# Residue-Level Determinants of a Minibinder Interface on Triosephosphate Isomerase

The target is triosephosphate isomerase from *Leptospirillum*, a glycolytic enzyme that interconverts two three-carbon sugar phosphates. The binder is an 85-residue helical minibinder.

Target sequence: MFLVANWKMNMTRDRIGEYLSVLDQKRLPEILEGSTLEVALAPTHVYLDFVAEEVRRRNLPVKVFAQDVSTRTEGAFTGEVGVRNIQDAGATGSILGHSERRRYFGETDAGVTIKTGLCLNAGIVPVVCFGESLEERNEGATLSVLRQQLTCVADEVAGARKNGIDTPVFLAYEPVWAIGSGINASPDDIRNVHSAVSEGFPWPESPRFLYGGSVNLDNIGLLSGLKELSGFLVGGAWLDPDVFLESVKALR

Starting binder sequence: MDFSGADMTPEVVEQVRAQARENADDPDKLHDVSAQLMNVAFNARILLKSGKLGGAEAERARRNMELAEELAGEIRDQRHKVVSQ

A model of the two together, with the target as the first chain:
């Protein structure tokens, strides 16, 4: 299983230090010993190298992911952070196309496709977010929406595999129709989306499926029983390092 | 031009390549061409999986799928060049 703590636009240097101290003091390395469970933290860009250095210095078995990358590799793109920048800072993966970026910052399917290709070519693990709106679900358009979001991403992955690139790709289902509503995807909703991706259009391999909805200590045990899931992408609940650690213990 | 329902004749293939050349420096428009080609491949795959095609129609669906995937690969390669500049 793979767990990504998406810190979003939170955490300053002092709070990061406190977070990592809790992981160290509560013996995260021993908790993960003998387990196949992998964990990543996703800080803001400005703290990527700080978190990567602190994780290494503390000998914590934690990967560091970016929350986004540019659609360009480098050059005259003031304000952008490219895949080479995050790699040099010590990131090994990146979240792409998060629902908040689609909603607030103009993220498009084309942008997500480009970023996926850039990540794959650099050996950076893409965590590709996708999901339908409530209106799209109610209109019976779920499969066509998921196909629109992922079809060119699937082509990027297939192309990468033909070129001998075997970097893992995760698909993070974000139930956009449930965000901020207190409603979570049911096990059947998750199974139906997984079936649609696996069988309804050509994802080029067995999909590595993350659930990116409202995960907490009360529901993670039930959700982890779904064989279709390879892990979780979680925001607010995992800003608390004790909640994150209890989640790791429950899933190890 | 919307290629999503197209039979991949030599004329349509050339129209796709012309569209790609016209938009060679625009990765968003190159993505739009790729999305249409992936729709051609998807539609052909659905028909082939139905088990209801035979003979010439099955061969046409296979050709459309294979050509669309090949052209999508060409567009992907051009997109990679543009975003690496």
């Amino acid at each position: 299983m793979f767990l990504v703590a998406n810190w979003k636009m939170n955490m300053t240097r002092d709070r990061i230090g406190e977070y990592l101290s809790v992981l160290d003091q509560k013996r995260l390395p021993e908790i993960l010993e003998g387990s196949t469970l992998e964990v990543a933290l996703a800080p803001t860009h400005v703290y990527l190298d700080f978190v990567a250095e602190e994780v290494r210095r503390r000998n914590l078995p934690v990967k560091v992911f970016a929350q986004d990358v540019s659609t360009r590799t480098e050059g005259a793109f003031t304000g952008e952070v490219g895949v080479r920048n995050i790699q040099d800072a010590g990131a090994t993966g990146s979240i792409l196309g998060h629902s908040e970026r689609r909603r607030y910052f103009g993220e498009t399917d084309a942008g997500v496709t480009i970023k996926t290709g850039l990540c794959l070519n650099a050996g950076i693990v893409p965590v590709v977010c996708f999901g339908e709106s409530l209106e799209e679900r109610n209109e019976g358009a779920t499969l066509s929406v998921l196909r629109q979001q992922l079809t060119c991403v699937a082509d990027e992955v297939a192309g990468a595999r033909k070129n001998g690139i075997d970097t893992p790709v995760f698909l993070a289902y974000e139930p956009v129709w449930a965000i901020g509503s207190g409603i979570n995807a049911s096990p059947d909703d998750i199974r139906n989306v997984h079936s649609a991706v696996s069988e309804g259009f050509p994802w080029p391999e067995s999909p590595r499926f993350l659930y990116g909805g409202s995960v907490n200590l009360d529901n993670i045990g039930l959700l982890s029983g779904l064989k279709e899931l390879s892990g979780f992408l979680v925001g607010g609940a995992w800003l608390d390092p004790d909640v994150f650690l209890e989640s790791v213990k429950a899933l190890r | 031009m919307d290629f999503s329902g197209a039979d991949m004749t030599p004329e349509v293939v050339e129209q796709v390549r012309a569209q790609a050349r016209e938009n060679a420096d625009d990765p968003d428009k190159l993505h739009d061409v790729s999305a249409q080609l992936m729709n051609v491949a998807f539609n052909a795959r659905i028909l082939l999986k139905s088990g209801k095609l035979g003979g010439a129609e099955a061969e046409r669906a296979r050709r459309n799928m294979e050509l669309a995937e090949e052209l999508a690969g060409e567009i992907r390669d051009q997109r990679h060049k543009v975003v690496s500049q």

The site combines target helix segments around Asp109–Asn121, Arg147–Gly159 and Glu199–Gly200 with loop residues Thr71–Glu74, Thr108 and Phe201–Pro202. It is mixed in character: Ile114 and Leu118 are greasy, Asp155 and Glu156 are acidic, and Arg147 is basic. Two binder helices cover it. On helix 2, Pro27 touches Ile114, His31 sits among Asp109, Ala110, Thr113 and Cys152, Met38 meets Thr151 and Asp155, Asn39 hydrogen-bonds to Arg147, Phe42 lies on Arg147 and Phe201, and Arg45 rests on Pro202. On helix 3, Arg76 and Arg79 form salt bridges with Asp155 and Glu156, His80 hydrogen-bonds to Glu156, and Val82 and Val83 reach the Arg72–Thr73 loop.

All structures and binding effects described here are computed, and none has been tested at the bench. Each step applies its mutations to the template, the best design so far.

## 1. Pro27Ala + Arg45Met

These helix 2 mutations give a design predicted to bind more weakly, so the template is unchanged. Pro27 loses most of its contact with the target's Ile114 when cut back to alanine. Met45 gives up Pro202 and only grazes Glu199 and Gly200, while the binder's Phe42 gains contact with Gly200. A smaller apolar surface at position 27 probably contributes, but the two mutations are not separated.

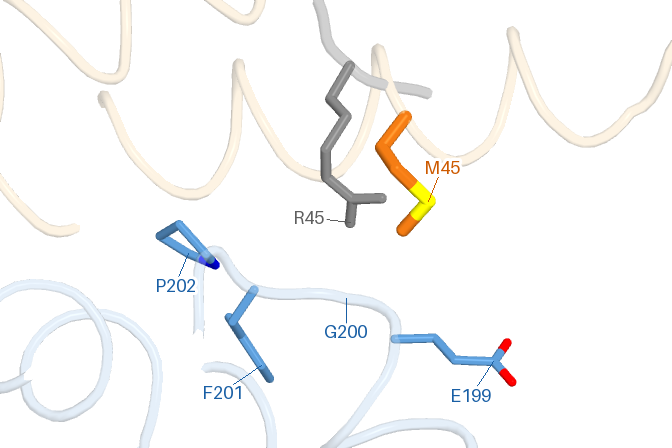
Arg45Met in close-up, with the old side chain in gray, the new one in orange, and the target's Glu199, Gly200, Phe201 and Pro202 in blue. The close-ups each come from a single predicted structure, whose polar contacts are dashed; some don't hold up in repeat predictions, and the text doesn't count them.

## 2. Arg76Lys + Val82Met

Both mutations lie on helix 3. The modelled interaction gets much weaker, and the template stays. Arg76 had bonded to Asp155 through a salt bridge and a hydrogen bond to its backbone, while also touching Glu156; Val82 had used its own backbone to hydrogen-bond to Arg72. The variant's placement is too uncertain to show what replaces these contacts. Lysine keeps the positive charge, so charge alone does not account for the loss.

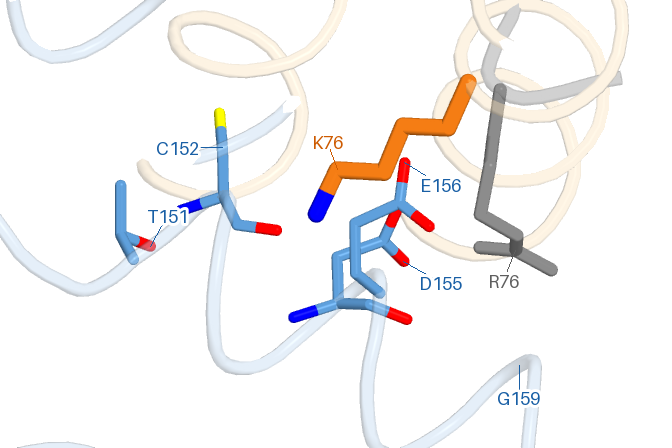
Arg76Lys, laid onto the earlier design's pose, near the target's Thr151, Cys152, Asp155, Glu156 and Gly159.

## 3. His31Arg + Asn39Gln

This helix 2 pair is predicted to bind far more weakly, and the template is kept. In the template, His31 nestles against Asp109, Ala110, Thr113 and Cys152 and hydrogen-bonds to Thr113, while Asn39 hydrogen-bonds to Arg147. No reliable contacts can be read for either replacement. Both new side chains are longer than the old ones, which may suit these close-fitting positions poorly.

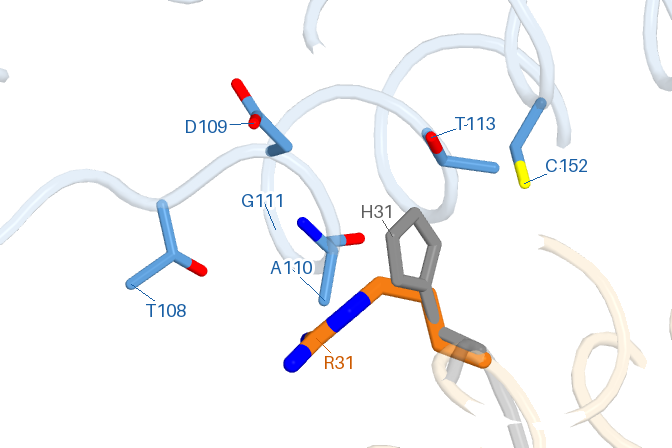
His31Arg, laid onto the earlier design's pose, near the target's Thr108, Asp109, Ala110, Gly111, Thr113 and Cys152.

## 4. His80Phe + Val83Ile

Here two neighbouring parts of helix 3 change, and the computed binding falls sharply; the template does not move. His80 had hydrogen-bonded to the target's Glu156. Val83 had covered Ile114 and Leu118 while pairing backbone to backbone with Thr73. The model does not settle on a dependable arrangement for the variant. Phenylalanine cannot replace the histidine's hydrogen bond, a likely part of the cost, though the share due to Val83Ile is unknown.

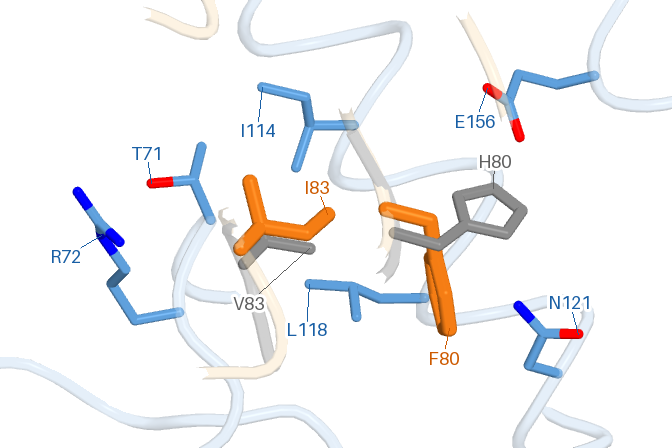
Val83Ile and His80Phe near the target's Thr71, Arg72, Ile114, Leu118, Asn121 and Glu156.

## 5. Ala72Gln + Arg79Gly

With this helix 3 pair, the design is predicted to bind far more weakly and is not carried forward. Ala72 had made only slight contact with Asp155, whereas Arg79 had covered Ile114 and formed a salt bridge with Glu156. The new contacts cannot be assigned with confidence. Glycine has no side chain with which to make either of Arg79's contacts, so its loss plausibly matters, but Ala72Gln may also contribute.

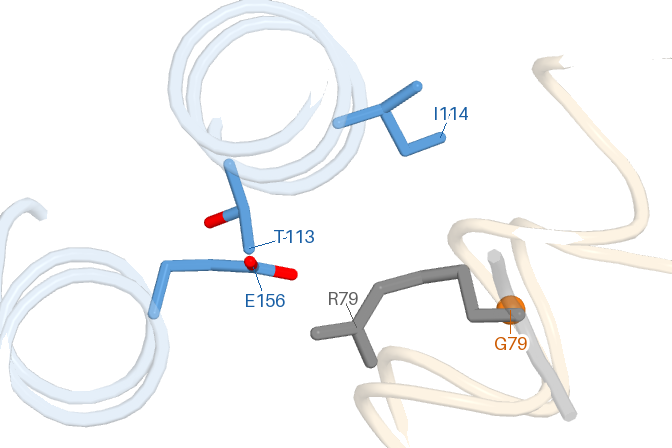
Arg79Gly, laid onto the earlier design's pose, near the target's Thr113, Ile114 and Glu156.

## 6. Pro27Ala + Ala72Lys

Pro27Ala returns with a different partner, and the predicted loss of binding is now large; the template remains. Pro27 had touched Ile114, and Ala72 had lightly met Asp155. The interface prediction is too unsure to describe the replacements. A lysine near an acidic residue might have been expected to help, so simple charge matching does not explain this result.

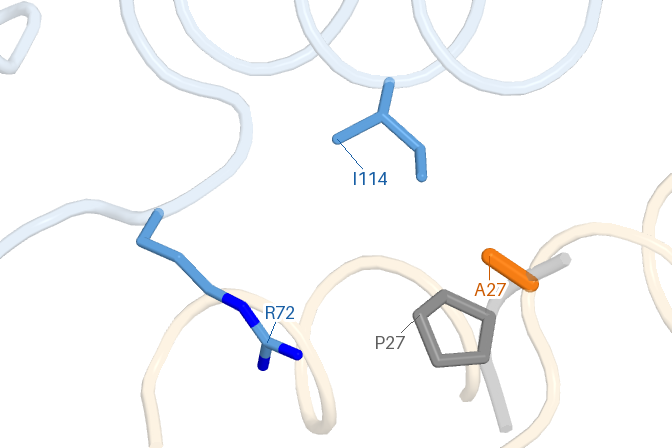
Pro27Ala near the target's Arg72 and Ile114.

## 7. Asp28Ser + Phe42Val

This helix 2 pair leaves predicted binding essentially level, and the template is retained. Ser28 keeps a faint contact with Ala110 but loses the one Asp28 had with Ile114. Val42 still touches Phe201 but no longer Arg147, and the binder's Val83 drops its backbone pairing with Thr73. Valine's smaller side chain may explain the narrower contact at position 42; why the overall estimate hardly moves is not clear from the contacts.

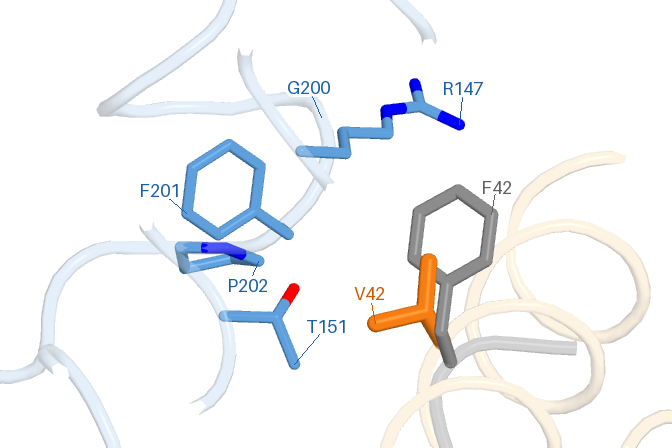
Phe42Val near the target's Arg147, Thr151, Gly200, Phe201 and Pro202.

## 8. Met38Leu + Val83Lys

One mutation falls on each binding helix. The modelled interaction becomes far weaker, leaving the template in place. Met38 had rested on Thr151 and Asp155, and Val83 on Ile114 and Leu118. No trustworthy contacts emerge for the new pair. Lysine puts a charge where valine had met two greasy target residues, a probable source of trouble, although Met38Leu is not tested separately.

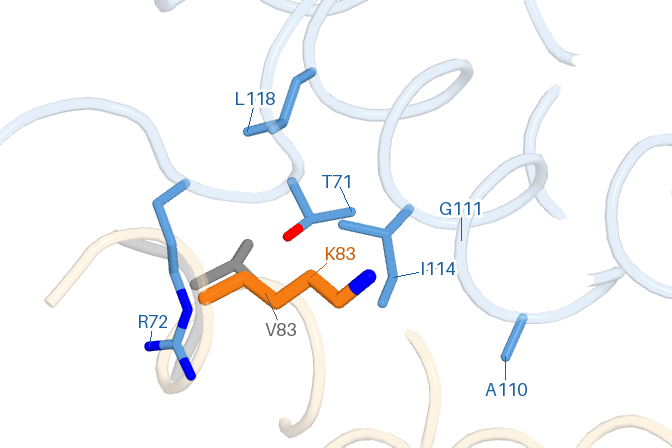
Val83Lys, laid onto the earlier design's pose, near the target's Thr71, Arg72, Ala110, Gly111, Ile114 and Leu118.

## 9. Arg76Glu + Arg79Gln

Both helix 3 arginines are replaced, and binding is predicted to be far weaker; the template holds. Arg76 had paired with Asp155 and Arg79 with Glu156. The variant's pose is not well enough defined to list new contacts. Glutamate would bring negative charge towards an already acidic patch, and glutamine cannot form a salt bridge, so lost charge pairing is a reasonable inference.

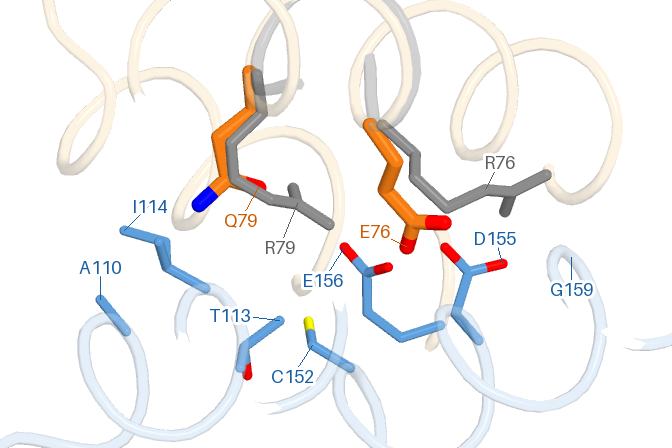
Arg76Glu and Arg79Gln, laid onto the earlier design's pose, near the target's Ala110, Thr113, Ile114, Cys152, Asp155, Glu156 and Gly159.

## 10. Asp28Phe + Ala41Val

This helix 2 pair is predicted to bind more tightly and becomes the new template. Asp28 had only skimmed Ala110 and Ile114; Phe28 spreads over Thr71, Ala110, Gly111 and Ile114. Position 41 has no lasting target contact before or after. The larger apolar surface at position 28 is the likelier source of the gain, though the mutations were not tried apart.

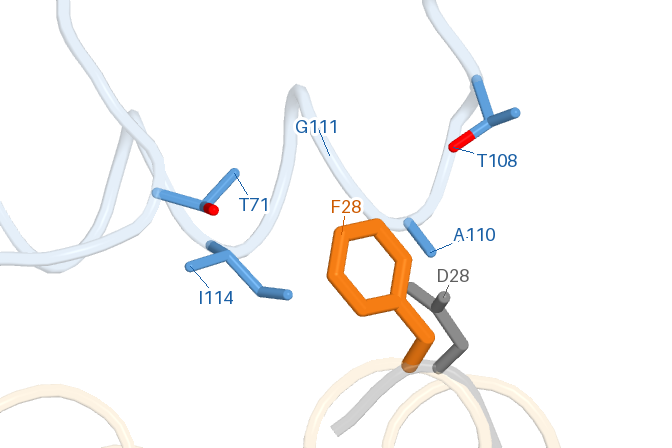
Asp28Phe near the target's Thr71, Thr108, Ala110, Gly111 and Ile114.

## 11. Pro27Phe + Arg76His

Applied to the new template, this pair makes the computed binding much weaker and is dropped. Pro27 had touched Ile114, while Arg76 had held its salt bridge with Asp155 and contact with Glu156. The model gives no firm placement for Phe27 or His76. Histidine is usually only partly charged near neutral pH, so it may be a poor substitute for arginine beside these acids; the effect of Phe27 is unresolved.

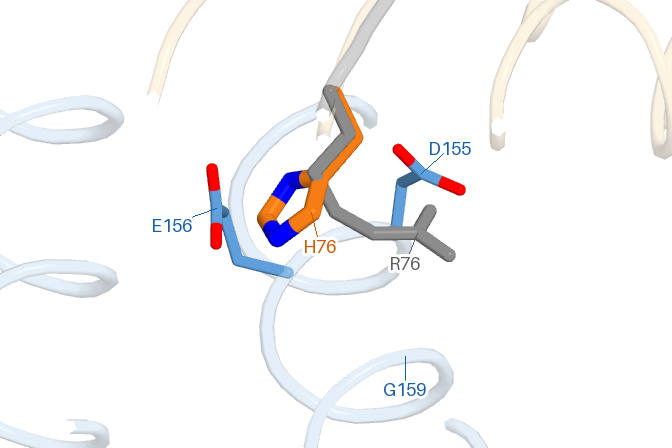
Arg76His, laid onto the earlier design's pose, near the target's Asp155, Glu156 and Gly159.

## 12. Pro27Asp + Phe28Trp

Two adjacent helix 2 residues change, and the predicted interaction weakens greatly. The template keeps Pro27 on Ile114 and Phe28 across Thr71, Ala110, Gly111 and Ile114. What the replacements touch remains unclear. Aspartate places a charge beside greasy Ile114, which probably hurts; whether tryptophan is also too bulky cannot be judged from this pair.

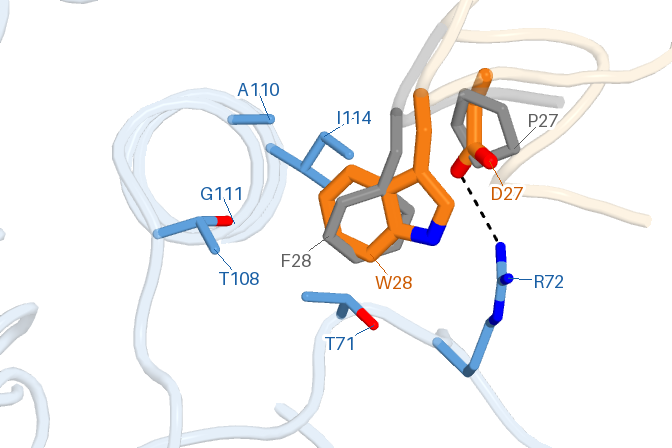
Phe28Trp and Pro27Asp near the target's Thr71, Arg72, Thr108, Ala110, Gly111 and Ile114.

## 13. Arg45Gln + Arg76Tyr

This pair, one mutation on each helix, is predicted to bind far more weakly, so the template stands. Arg45 had rested on Pro202, and Arg76 had paired with Asp155 and touched Glu156. The variant yields no contacts that can be relied on. Tyrosine is normally uncharged and cannot restore Arg76's salt bridge, a likely contributor, but Arg45Gln is not cleared of blame.

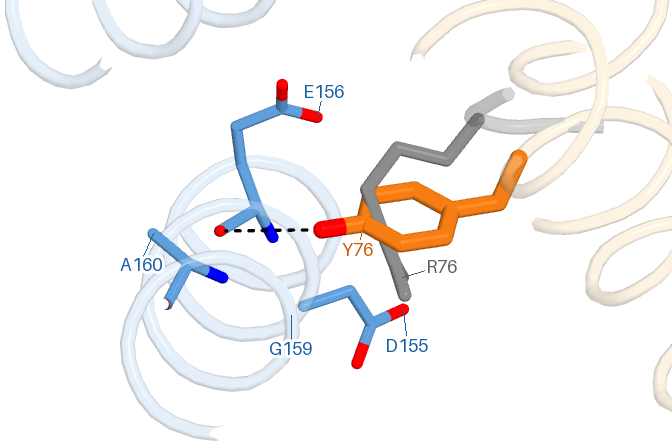
Arg76Tyr near the target's Asp155, Glu156, Gly159 and Ala160.

## 14. Arg45Tyr + Arg60Gln

The modelled interaction gets stronger, and this design becomes the template. Arg45 had met only Pro202; Tyr45 covers Gly200, Phe201 and Pro202. Elsewhere, the binder's Asn39 gains a backbone hydrogen bond to Arg147, Asn43 also hydrogen-bonds to Arg147, and Met65 reaches Pro202. Position 60 has no steady target contact in either design. Tyrosine's aromatic ring plausibly suits the Phe201–Pro202 surface, making it the likelier contributor.

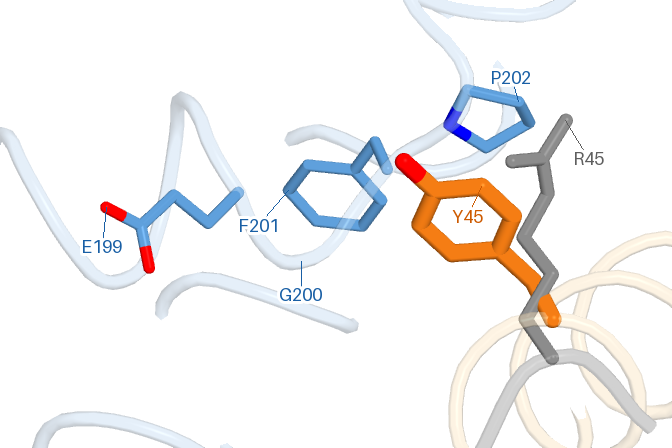
Arg45Tyr near the target's Glu199, Gly200, Phe201 and Pro202.

## 15. Lys49Glu + Val83Leu

With these mutations, binding is predicted to be far weaker, and the template is unchanged. Lys49's side chain had hydrogen-bonded to the backbone of Glu199; Glu49 makes no steady contact. Leu83 keeps Ile114 but loses Arg72, Leu118 and the backbone pairing with Thr73. Phe28, Met65 and Arg79 also lose contacts with Gly111, Pro202 and Ile114, respectively. Negative charge near Glu199 may be unfavourable, but the damage extends across the interface and cannot be divided between the mutations.

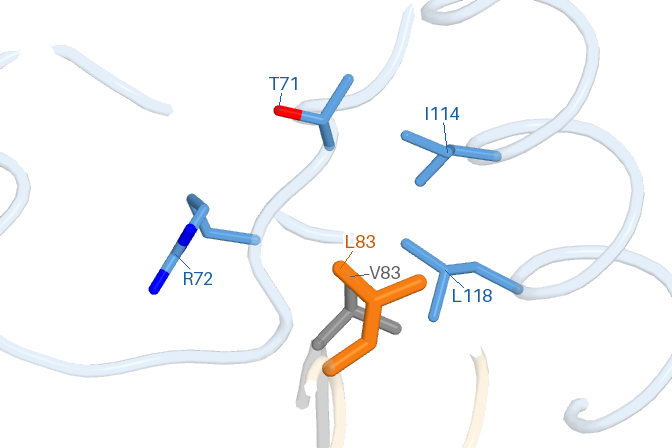
Val83Leu near the target's Thr71, Arg72, Ile114 and Leu118.

## 16. Tyr45Phe + Ala72Val

Predicted binding is practically unchanged, and the template is not replaced. Phe45 keeps all three of Tyr45's neighbours, Gly200, Phe201 and Pro202, while Val72 makes fuller contact with Asp155 than alanine did. Against this, Met65 loses Pro202 and Arg76 loses its hydrogen bond to the backbone of Asp155. The retained contacts suggest that the aromatic ring matters more at position 45 than tyrosine's hydroxyl.

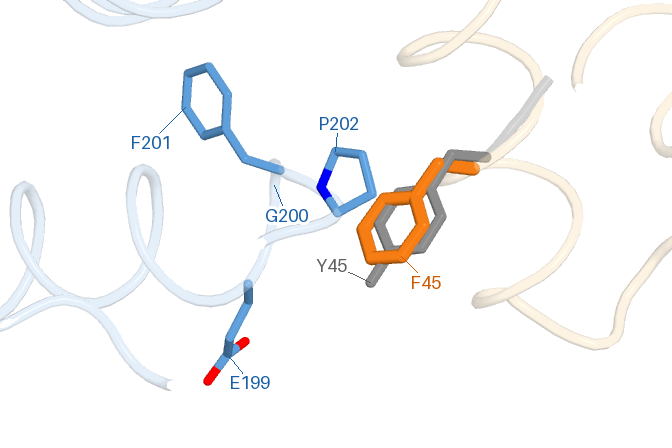
Tyr45Phe near the target's Glu199, Gly200, Phe201 and Pro202.

## 17. His31Met + Arg76Glu

This pair is predicted to bind far more weakly, and the template stays as it is. His31 had hydrogen-bonded to Thr113 and touched Ala110 and Cys152; Arg76 had bonded to Asp155 and met Glu156. The replacements cannot be located with confidence. Methionine's side chain is a poor stand-in for histidine's hydrogen bond, and glutamate reverses the charge facing the acids, so either mutation could contribute.

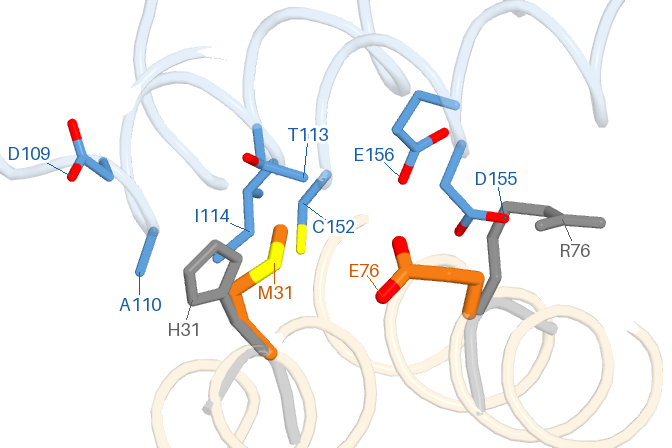
His31Met and Arg76Glu, laid onto the earlier design's pose, near the target's Asp109, Ala110, Thr113, Ile114, Cys152, Asp155 and Glu156.

## The Resulting Design

The best design overall is the one from step 14, which carries Asp28Phe, Ala41Val, Arg45Tyr and Arg60Gln. It is predicted to bind far more tightly than the starting design, with a confidently modelled interface.

Final binder sequence: MDFSGADMTPEVVEQVRAQARENADDPFKLHDVSAQLMNVVFNAYILLKSGKLGGAEAEQARRNMELAEELAGEIRDQRHKVVSQ

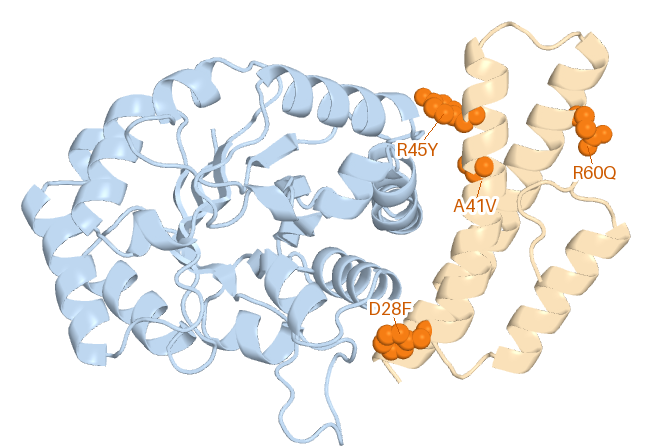
The whole final complex, with the target in pale blue, the binder in pale orange, and the side chains that differ from the start as orange spheres.

## What This Target Wants from a Binder

The predictions favor a binder that matches each part of this mixed surface. Beside Ala110, Gly111 and Ile114, they favor a phenylalanine at position 28, with the apolar proline kept at 27; every replacement tried at 27 came in a losing pair. Along Gly200–Pro202, they favor an aromatic residue at position 45, where tyrosine and phenylalanine fare about equally.

Facing Asp155 and Glu156, arginine is favored at positions 76 and 79. Lysine, histidine, tyrosine and glutamate at 76 all appeared in much weaker designs, so positive charge alone may not be enough. His31 and His80 are best kept for their polar contacts with Thr113 and Glu156, and Val83 for its compact, greasy fit against Ile114 and Leu118. Asn39 and Lys49 also look worth keeping, on thinner evidence.

The patterns to avoid are negative charge towards the acidic patch, charge against Ile114 and Leu118, and loss of side chains that hold several contacts. Positions 42 and 72 seem to tolerate some change, since each accepted valine without a clear predicted loss. Because every step paired two mutations, these remain inferences about positions, to be checked one mutation at a time.